# Fitting a Minibinder to an RsbRD N-Terminal Domain

The surface covered by this 94-residue minibinder was a patchwork of helices and loops, with oily side chains set among polar and charged ones. It belonged to a bacterial target, an RsbT co-antagonist protein RsbRD N-terminal domain-containing protein.

Target sequence: MLMMLQDLLRKNKTAILEKWFHFILETYPANTATMMRKDKNQFTNPVGSTISREIEVLFKNLCEGSQDETCQASLDSILKIRSVQDFSPSKAVEFIFLLKRAIGETLKDEICKGSVVDDWLKFQSKIDDLALQTFDIYMDCREKICEIRVNQARAEKEMALRMMERMNPSKEKRLKEED

Starting binder: KKKKKKKKEKKIQEFIKDFIEFLSEFIKKHKKKKKKKKKGDDDDDEEDNEQIIFALEQYSQLIEWEAFNLSPESRPFIRIVIIVIELLLKELKN

The two are predicted to dock like this:
Amino acid sequence: MLMMLQDLLRKNKTAILEKWFHFILETYPANTATMMRKDKNQFTNPVGSTISREIEVLFKNLCEGSQDETCQASLDSILKIRSVQDFSPSKAVEFIFLLKRAIGETLKDEICKGSVVDDWLKFQSKIDDLALQTFDIYMDCREKICEIRVNQARAEKEMALRMMERMNPSKEKRLKEED
Amino acid sequence: KKKKKKKKEKKIQEFIKDFIEFLSEFIKKHKKKKKKKKKGDDDDDEEDNEQIIFALEQYSQLIEWEAFNLSPESRPFIRIVIIVIELLLKELKN
């Protein structure tokens, strides 16, 4: 039980985050993944820079105990991006589970020794809970984007109808008088 | 209401600042390419154009969230950014 798993996670933070980032990029088409991997500049690769920064925040909060507001802000940043990229709900949330793979590959030998297995199972449950939270935030982002798009279509339709009314004001007046 | 409106305009200004910084780096890279083109190496041009198109497509996706709560004051700036992105993509995809 001990602080052994937490110490291993902290000691291997950089390697775990590098693997996690690369697995997330693999959820994109190959050409996009290659470009996001190459470019370290936040102004020419704002999406890759945001993902890299926010997964570090998520990892630290998982290891040190949750600050729900900080985790929610980081998830919101990533999921706003994935929501405009039109990922399905499962593909949008998938990146959370890739952390299990990144940790499992980095700490394979320590997990196989068995002294941290129980703590590892508990940590995986924390990751599962984060994935459920991620799904809820993604669906909220999708609802908001859909609302924006519907409101834009309604505004365009209303403007077109007002222009039609201006073109035929006498015809509309006649119809009302016949009633 | 006025405080929330100013906070949203600050986020739009930060997005525009980031996009302008991107344009500055793009212009610097393009000037270096003109000097190198005297050797007739065209393979680097295609790869660089793909990188620039990639960045522009990211800003095109991200701007949808910034357009969510447009005020009348912010609307012309966002339209200008959208037009610039479209013109650059059209030019680079030739």

The binder's first helix lay against the target loop bearing F43 and T44, while its second stretched from the target's M35 to I148. All structures and binding effects here were computed, and none should be taken as an experimental result. Each step made replacements in the parent, the best binder up to that point.

## 1. F22A, F68I and V84I

In the binder's first helix, F22 rested on the target's F43 and T44. F68, in the second, met the target's I148, and V84, in the third, had no lasting contact.

The trio was predicted to bind better and became the parent. A22 kept the old partners, I68 added target K144, and I84 stayed out of the interface. Binder F26 reached T44, while binder Q58 shifted a hydrogen bond from target N45 to the T44 backbone. Alanine may have let the helix settle closer, but no single replacement could take the credit.

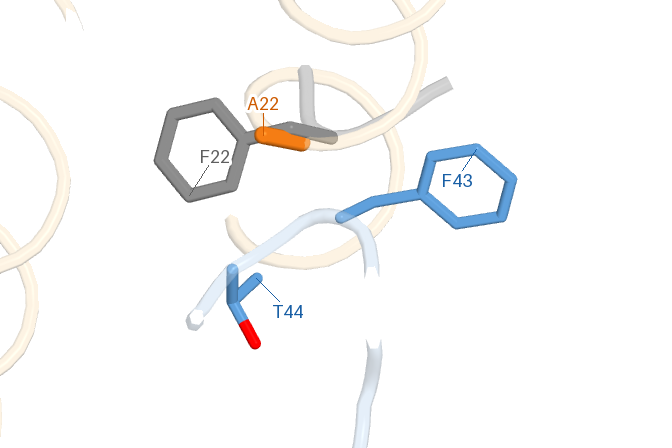
F22A beside target F43 and T44, with the old side chain gray, the new one orange and target residues blue. Dashes in these pictures mark polar contacts in a single prediction; some don't hold up in repeat predictions, and the text doesn't count them.

## 2. Q51H

Q51, in the binder's second helix, only grazed the target's M35. With histidine there, computed binding went down, and the parent stayed. H51 lay against M35 and D39 and hydrogen-bonded to the latter, so the contacts did not explain the decline.

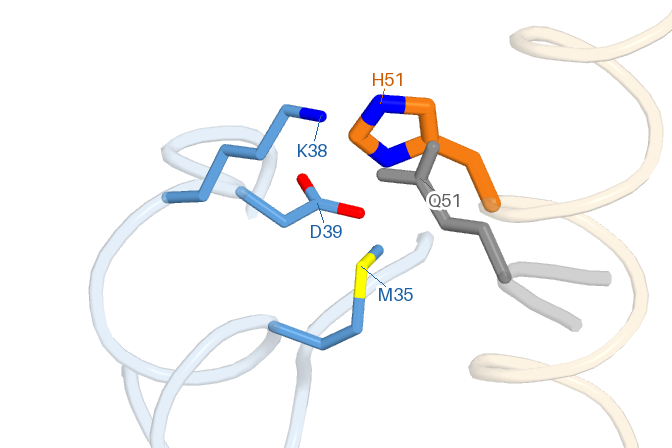
Q51H with target M35, K38 and D39.

## 3. A22I, Q51F and Y59K

Binder A22 sat against target F43 and T44, and Q51 brushed M35. Y59, in the second helix, touched target F43 and P46 and hydrogen-bonded to the F43 backbone.

The predicted effect was strongly negative, with no reliable placement on the target, and the set was dropped. Crowding at 22 or losing the tyrosine's ring and hydroxyl might have been responsible, though the replacements could not be separated.

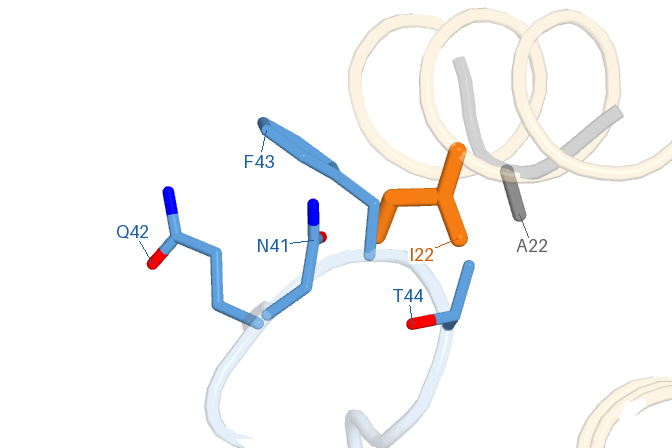
A22I laid onto the parent's pose, with target N41, Q42, F43 and T44.

## 4. E21K

E21, on the binder's first helix, leaned on the target's F43. Reversing its charge left predicted affinity about the same, and the parent stood. K21 still touched F43, although binder Y59 no longer packed against it. The contact probably used the carbon stem common to glutamate and lysine.

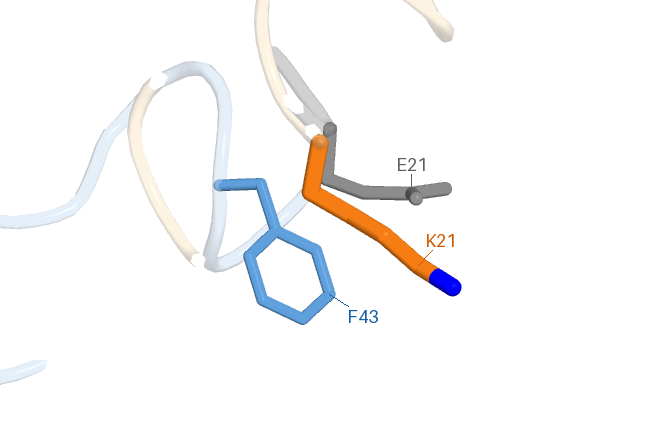
E21K next to target F43.

## 5. E50K

Binder E50, early in the second helix, lay against target M35. Computed binding hardly moved, so lysine was not adopted. K50 kept the contact, as might be expected beside a methionine, which has no charge to complement.

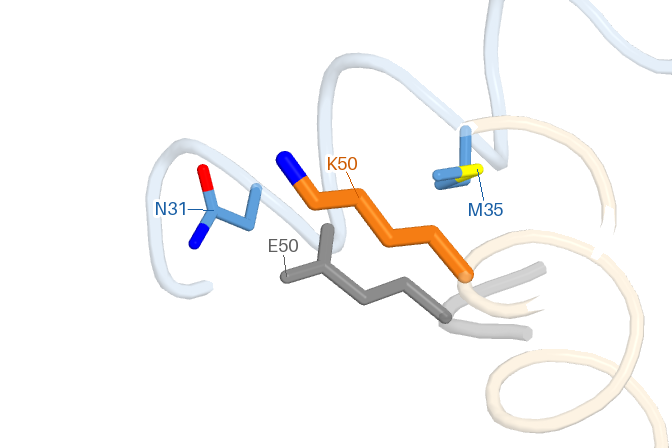
E50K with target N31 and M35.

## 6. E47R, F54W and E64Q

Along the binder's second helix, E47 formed a salt bridge with target K38, and F54 covered T32, M35, M36 and N45. E64 touched target I145 and made a salt bridge with R149.

This combination was predicted to bind far worse, gave no convincing complex and was discarded. Arginine could repel K38, tryptophan could crowd its site, and glutamine lacked the charge to pair with R149. Any of these might have mattered.

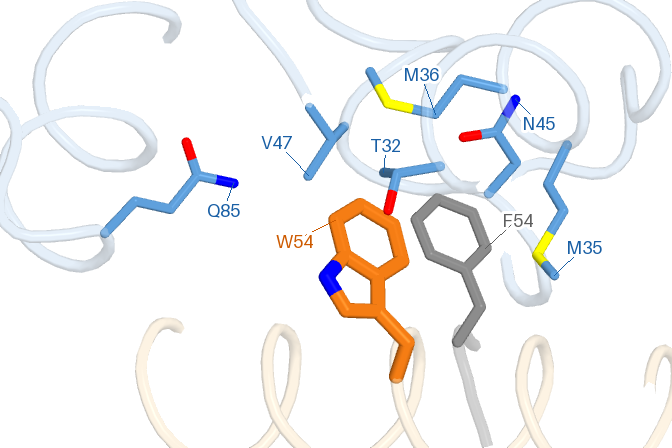
F54W among target T32, M35, M36, N45, V47 and Q85.

## 7. E64G

Here binder E64, the partner of target I145 and R149, was replaced alone. Glycine was expected to reduce affinity sharply and was rejected. No dependable pose emerged. Losing the salt bridge was a likely cause, although glycine also removes packing and tends to loosen helices.

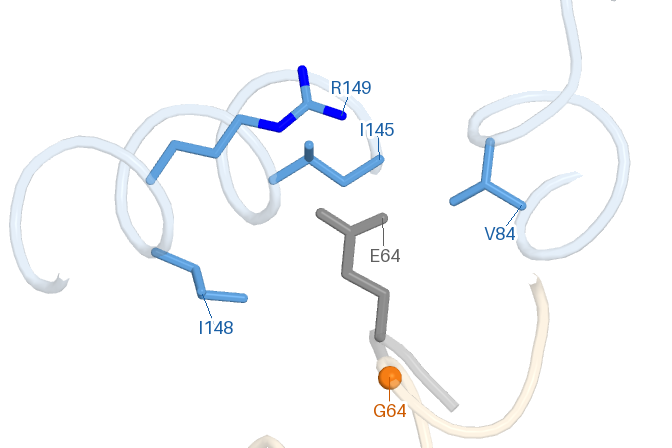
E64G with target V84, I145, I148 and R149.

## 8. A22V

The binder's A22 nestled against target F43 and T44. Predicted affinity was lower with valine, so alanine stayed.

V22 only skimmed F43. Binder F26 lost target T44 and binder E50 lost M35, while a salt bridge appeared between binder R79 and target E156. The branched side chain may have fitted poorly and nudged the helix off the loop.

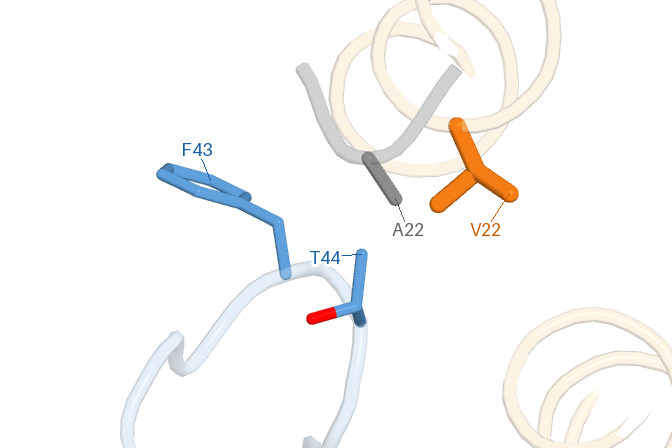
A22V beside target F43 and T44.

## 9. F54V

The ring of binder F54 spanned target T32, M35, M36 and N45. Valine was expected to enhance affinity, and this design became the parent.

V54 touched only T32 and M35. Binder Q58 regained its hydrogen bond to N45 in place of the one to the T44 backbone, and binder Q61 now packed against target Q85. Removing bulk perhaps allowed these polar neighbors a better fit.

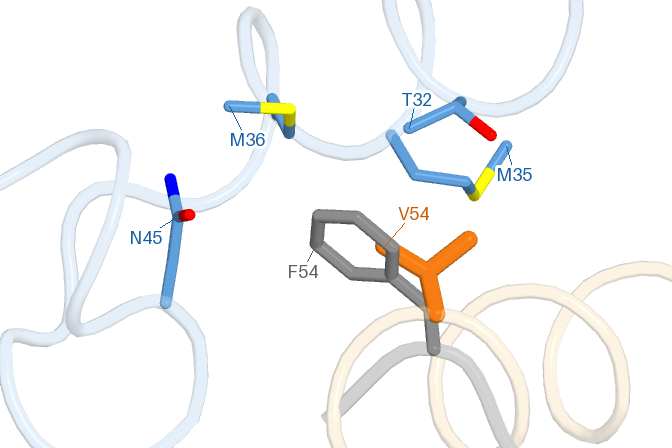
F54V with target T32, M35, M36 and N45.

## 10. L62M

L62, in the binder's second helix, contacted the target's P46 and I81. The predicted effect of methionine was neutral, and leucine remained. M62 held P46 but lost I81, suggesting some latitude for a hydrophobic side chain of similar size.

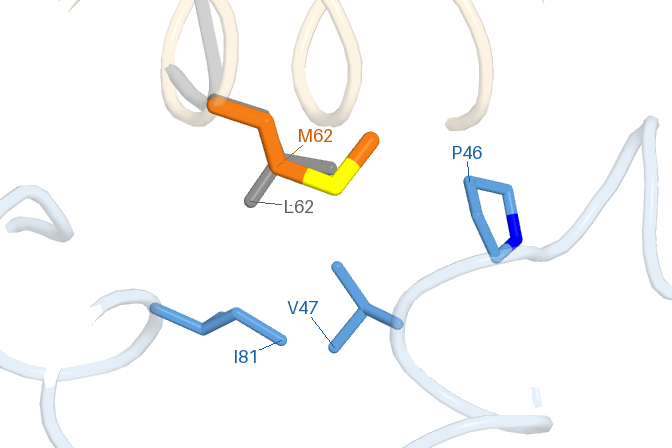
L62M with target P46, V47 and I81.

## 11. D18S, E47D and L62Y

Binder D18, in the first helix, touched target F43. E47 paired with K38, and L62 met P46 and I81.

Computed binding went down steeply, leaving no trustworthy pose, and the parent was kept. Tyrosine may have been too large or polar for the leucine's site, but the accompanying replacements left the cause open.

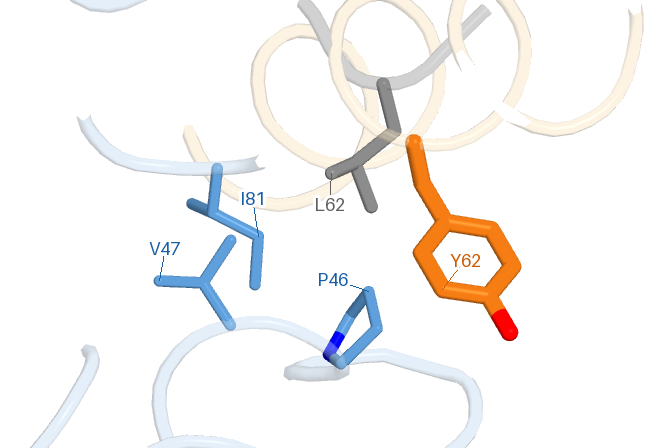
L62Y with target P46, V47 and I81.

## 12. A22E, Q58M and E64T

Binder A22 touched target F43 and T44, and E64 paired with R149. Q58, midway along the second helix, lay on P46 and V47 and hydrogen-bonded to N45 and the V47 backbone.

Predicted affinity was much lower, and none of these was kept. Neither E22 nor T64 held a steady contact. M58 touched M36, N45, P46 and V47 without the hydrogen bonds, and binder D18, E21 and E25 lost their hold on the loop. Several anchors seemed to have given way together.

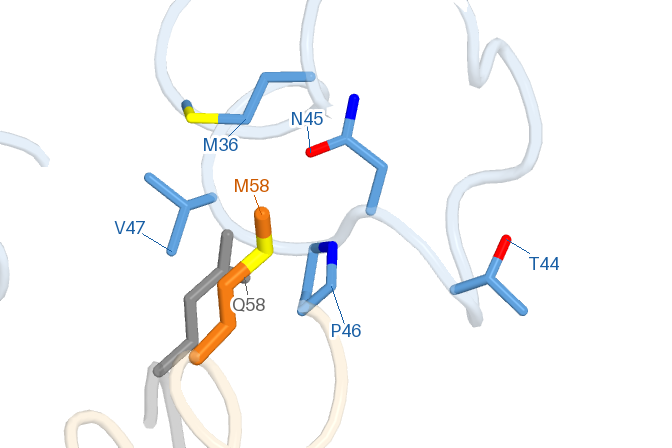
Q58M with target M36, T44, N45, P46 and V47.

## 13. Q51H

This replacement returned in a parent carrying V54, where binder Q51 now hydrogen-bonded to target D39. It was predicted to bind about equally well and was not retained.

H51 preserved that bond and packed on M35 and D39, while binder E50 lost M35. The contrast with step 2 suggested that the effect depended on the surrounding residues.

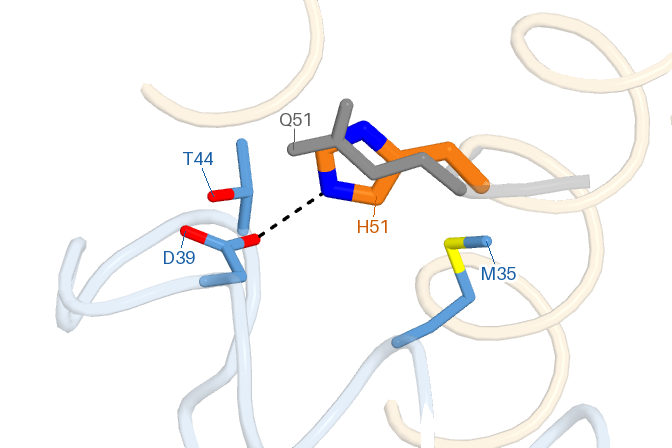
Q51H with target M35, D39 and T44.

## 14. I83K

I83, in the binder's third helix, had no persistent target contact. Computed binding was essentially unchanged, and the parent stayed. K83 also made no steady contact, which probably explained the indifference.

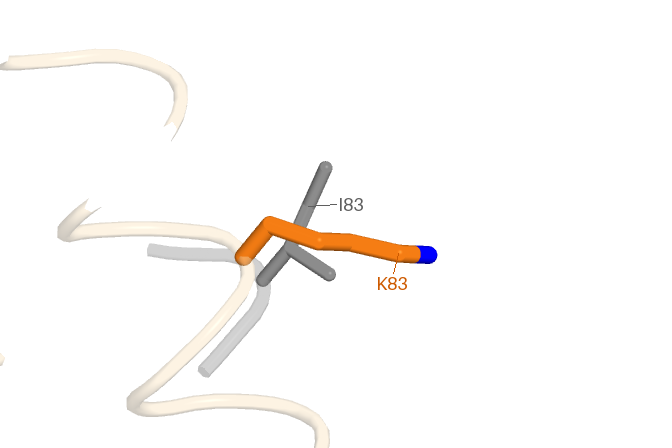
I83K, with no target residue near enough to be drawn.

## 15. E47D

Binder E47 formed its salt bridge with target K38. Aspartate was expected to leave affinity much as it was, and was not carried forward.

The shorter D47 only brushed M35 and K38. The bridge therefore appeared dispensable, pointing toward D18S, L62Y or a combined effect in step 11.

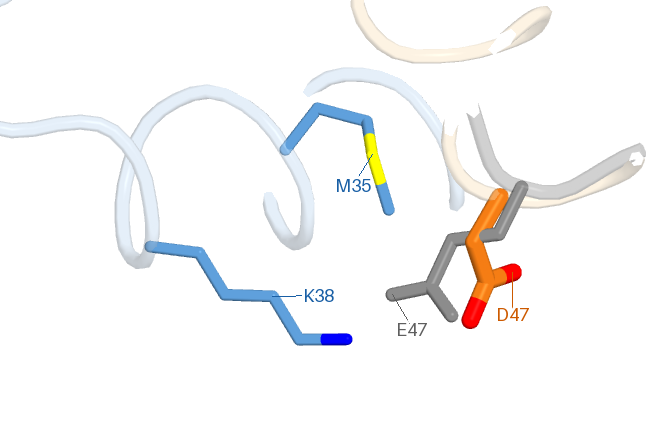
E47D near target M35 and K38.

## 16. W65E

W65, in the binder's second helix, lay among target K80, V84, C141, K144 and I145 and hydrogen-bonded to the K80 backbone.

The predicted effect was severely negative, so tryptophan stayed. The variant found no credible docked position. Despite the nearby lysines, glutamate presumably could replace neither the broad hydrophobic ring nor its hydrogen-bond donor.

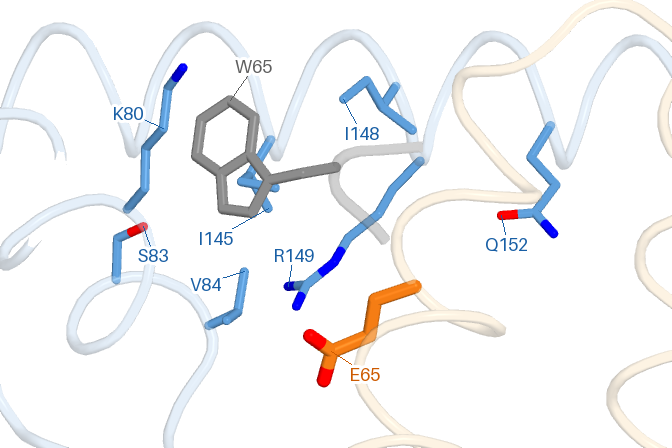
W65E laid onto the parent's pose, with target K80, S83, V84, I145, I148, R149 and Q152.

## What this target wants

The best design came from step 9 and carried F22A, F54V, F68I and V84I. It was predicted to bind far better than the start, with a confidently modelled interface.

Final binder: KKKKKKKKEKKIQEFIKDFIEALSEFIKKHKKKKKKKKKGDDDDDEEDNEQIIVALEQYSQLIEWEAINLSPESRPFIRIVIIIIELLLKELKN

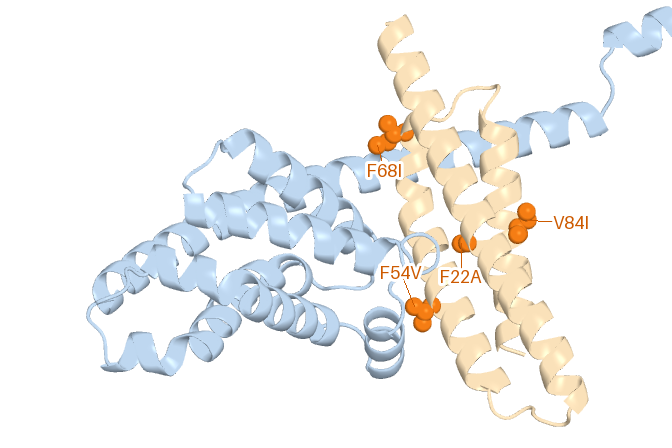
The final complex, with the target pale blue, the binder pale orange and side chains that differ from the start as orange spheres.

The predictions favored a binder with tryptophan at 65, set into the target's patch around V84 and I145, and glutamate at 64, facing R149. They also favored modest side chains at two positions: alanine over valine at 22, against target F43 and T44, and valine over phenylalanine at 54, against T32 and M35.

Binder Q58 and Y59 supplied hydrogen bonds to the target's backbone and looked worth preserving, though neither was replaced alone. Leucine or methionine suited 62, whereas positions 21, 47, 50 and 83 tolerated the single replacements tried.

The models argued against enlarging 22, stripping away the glutamate at 64 or trading the ring at 65 for an acid. Extra contacts were no guarantee of higher predicted affinity.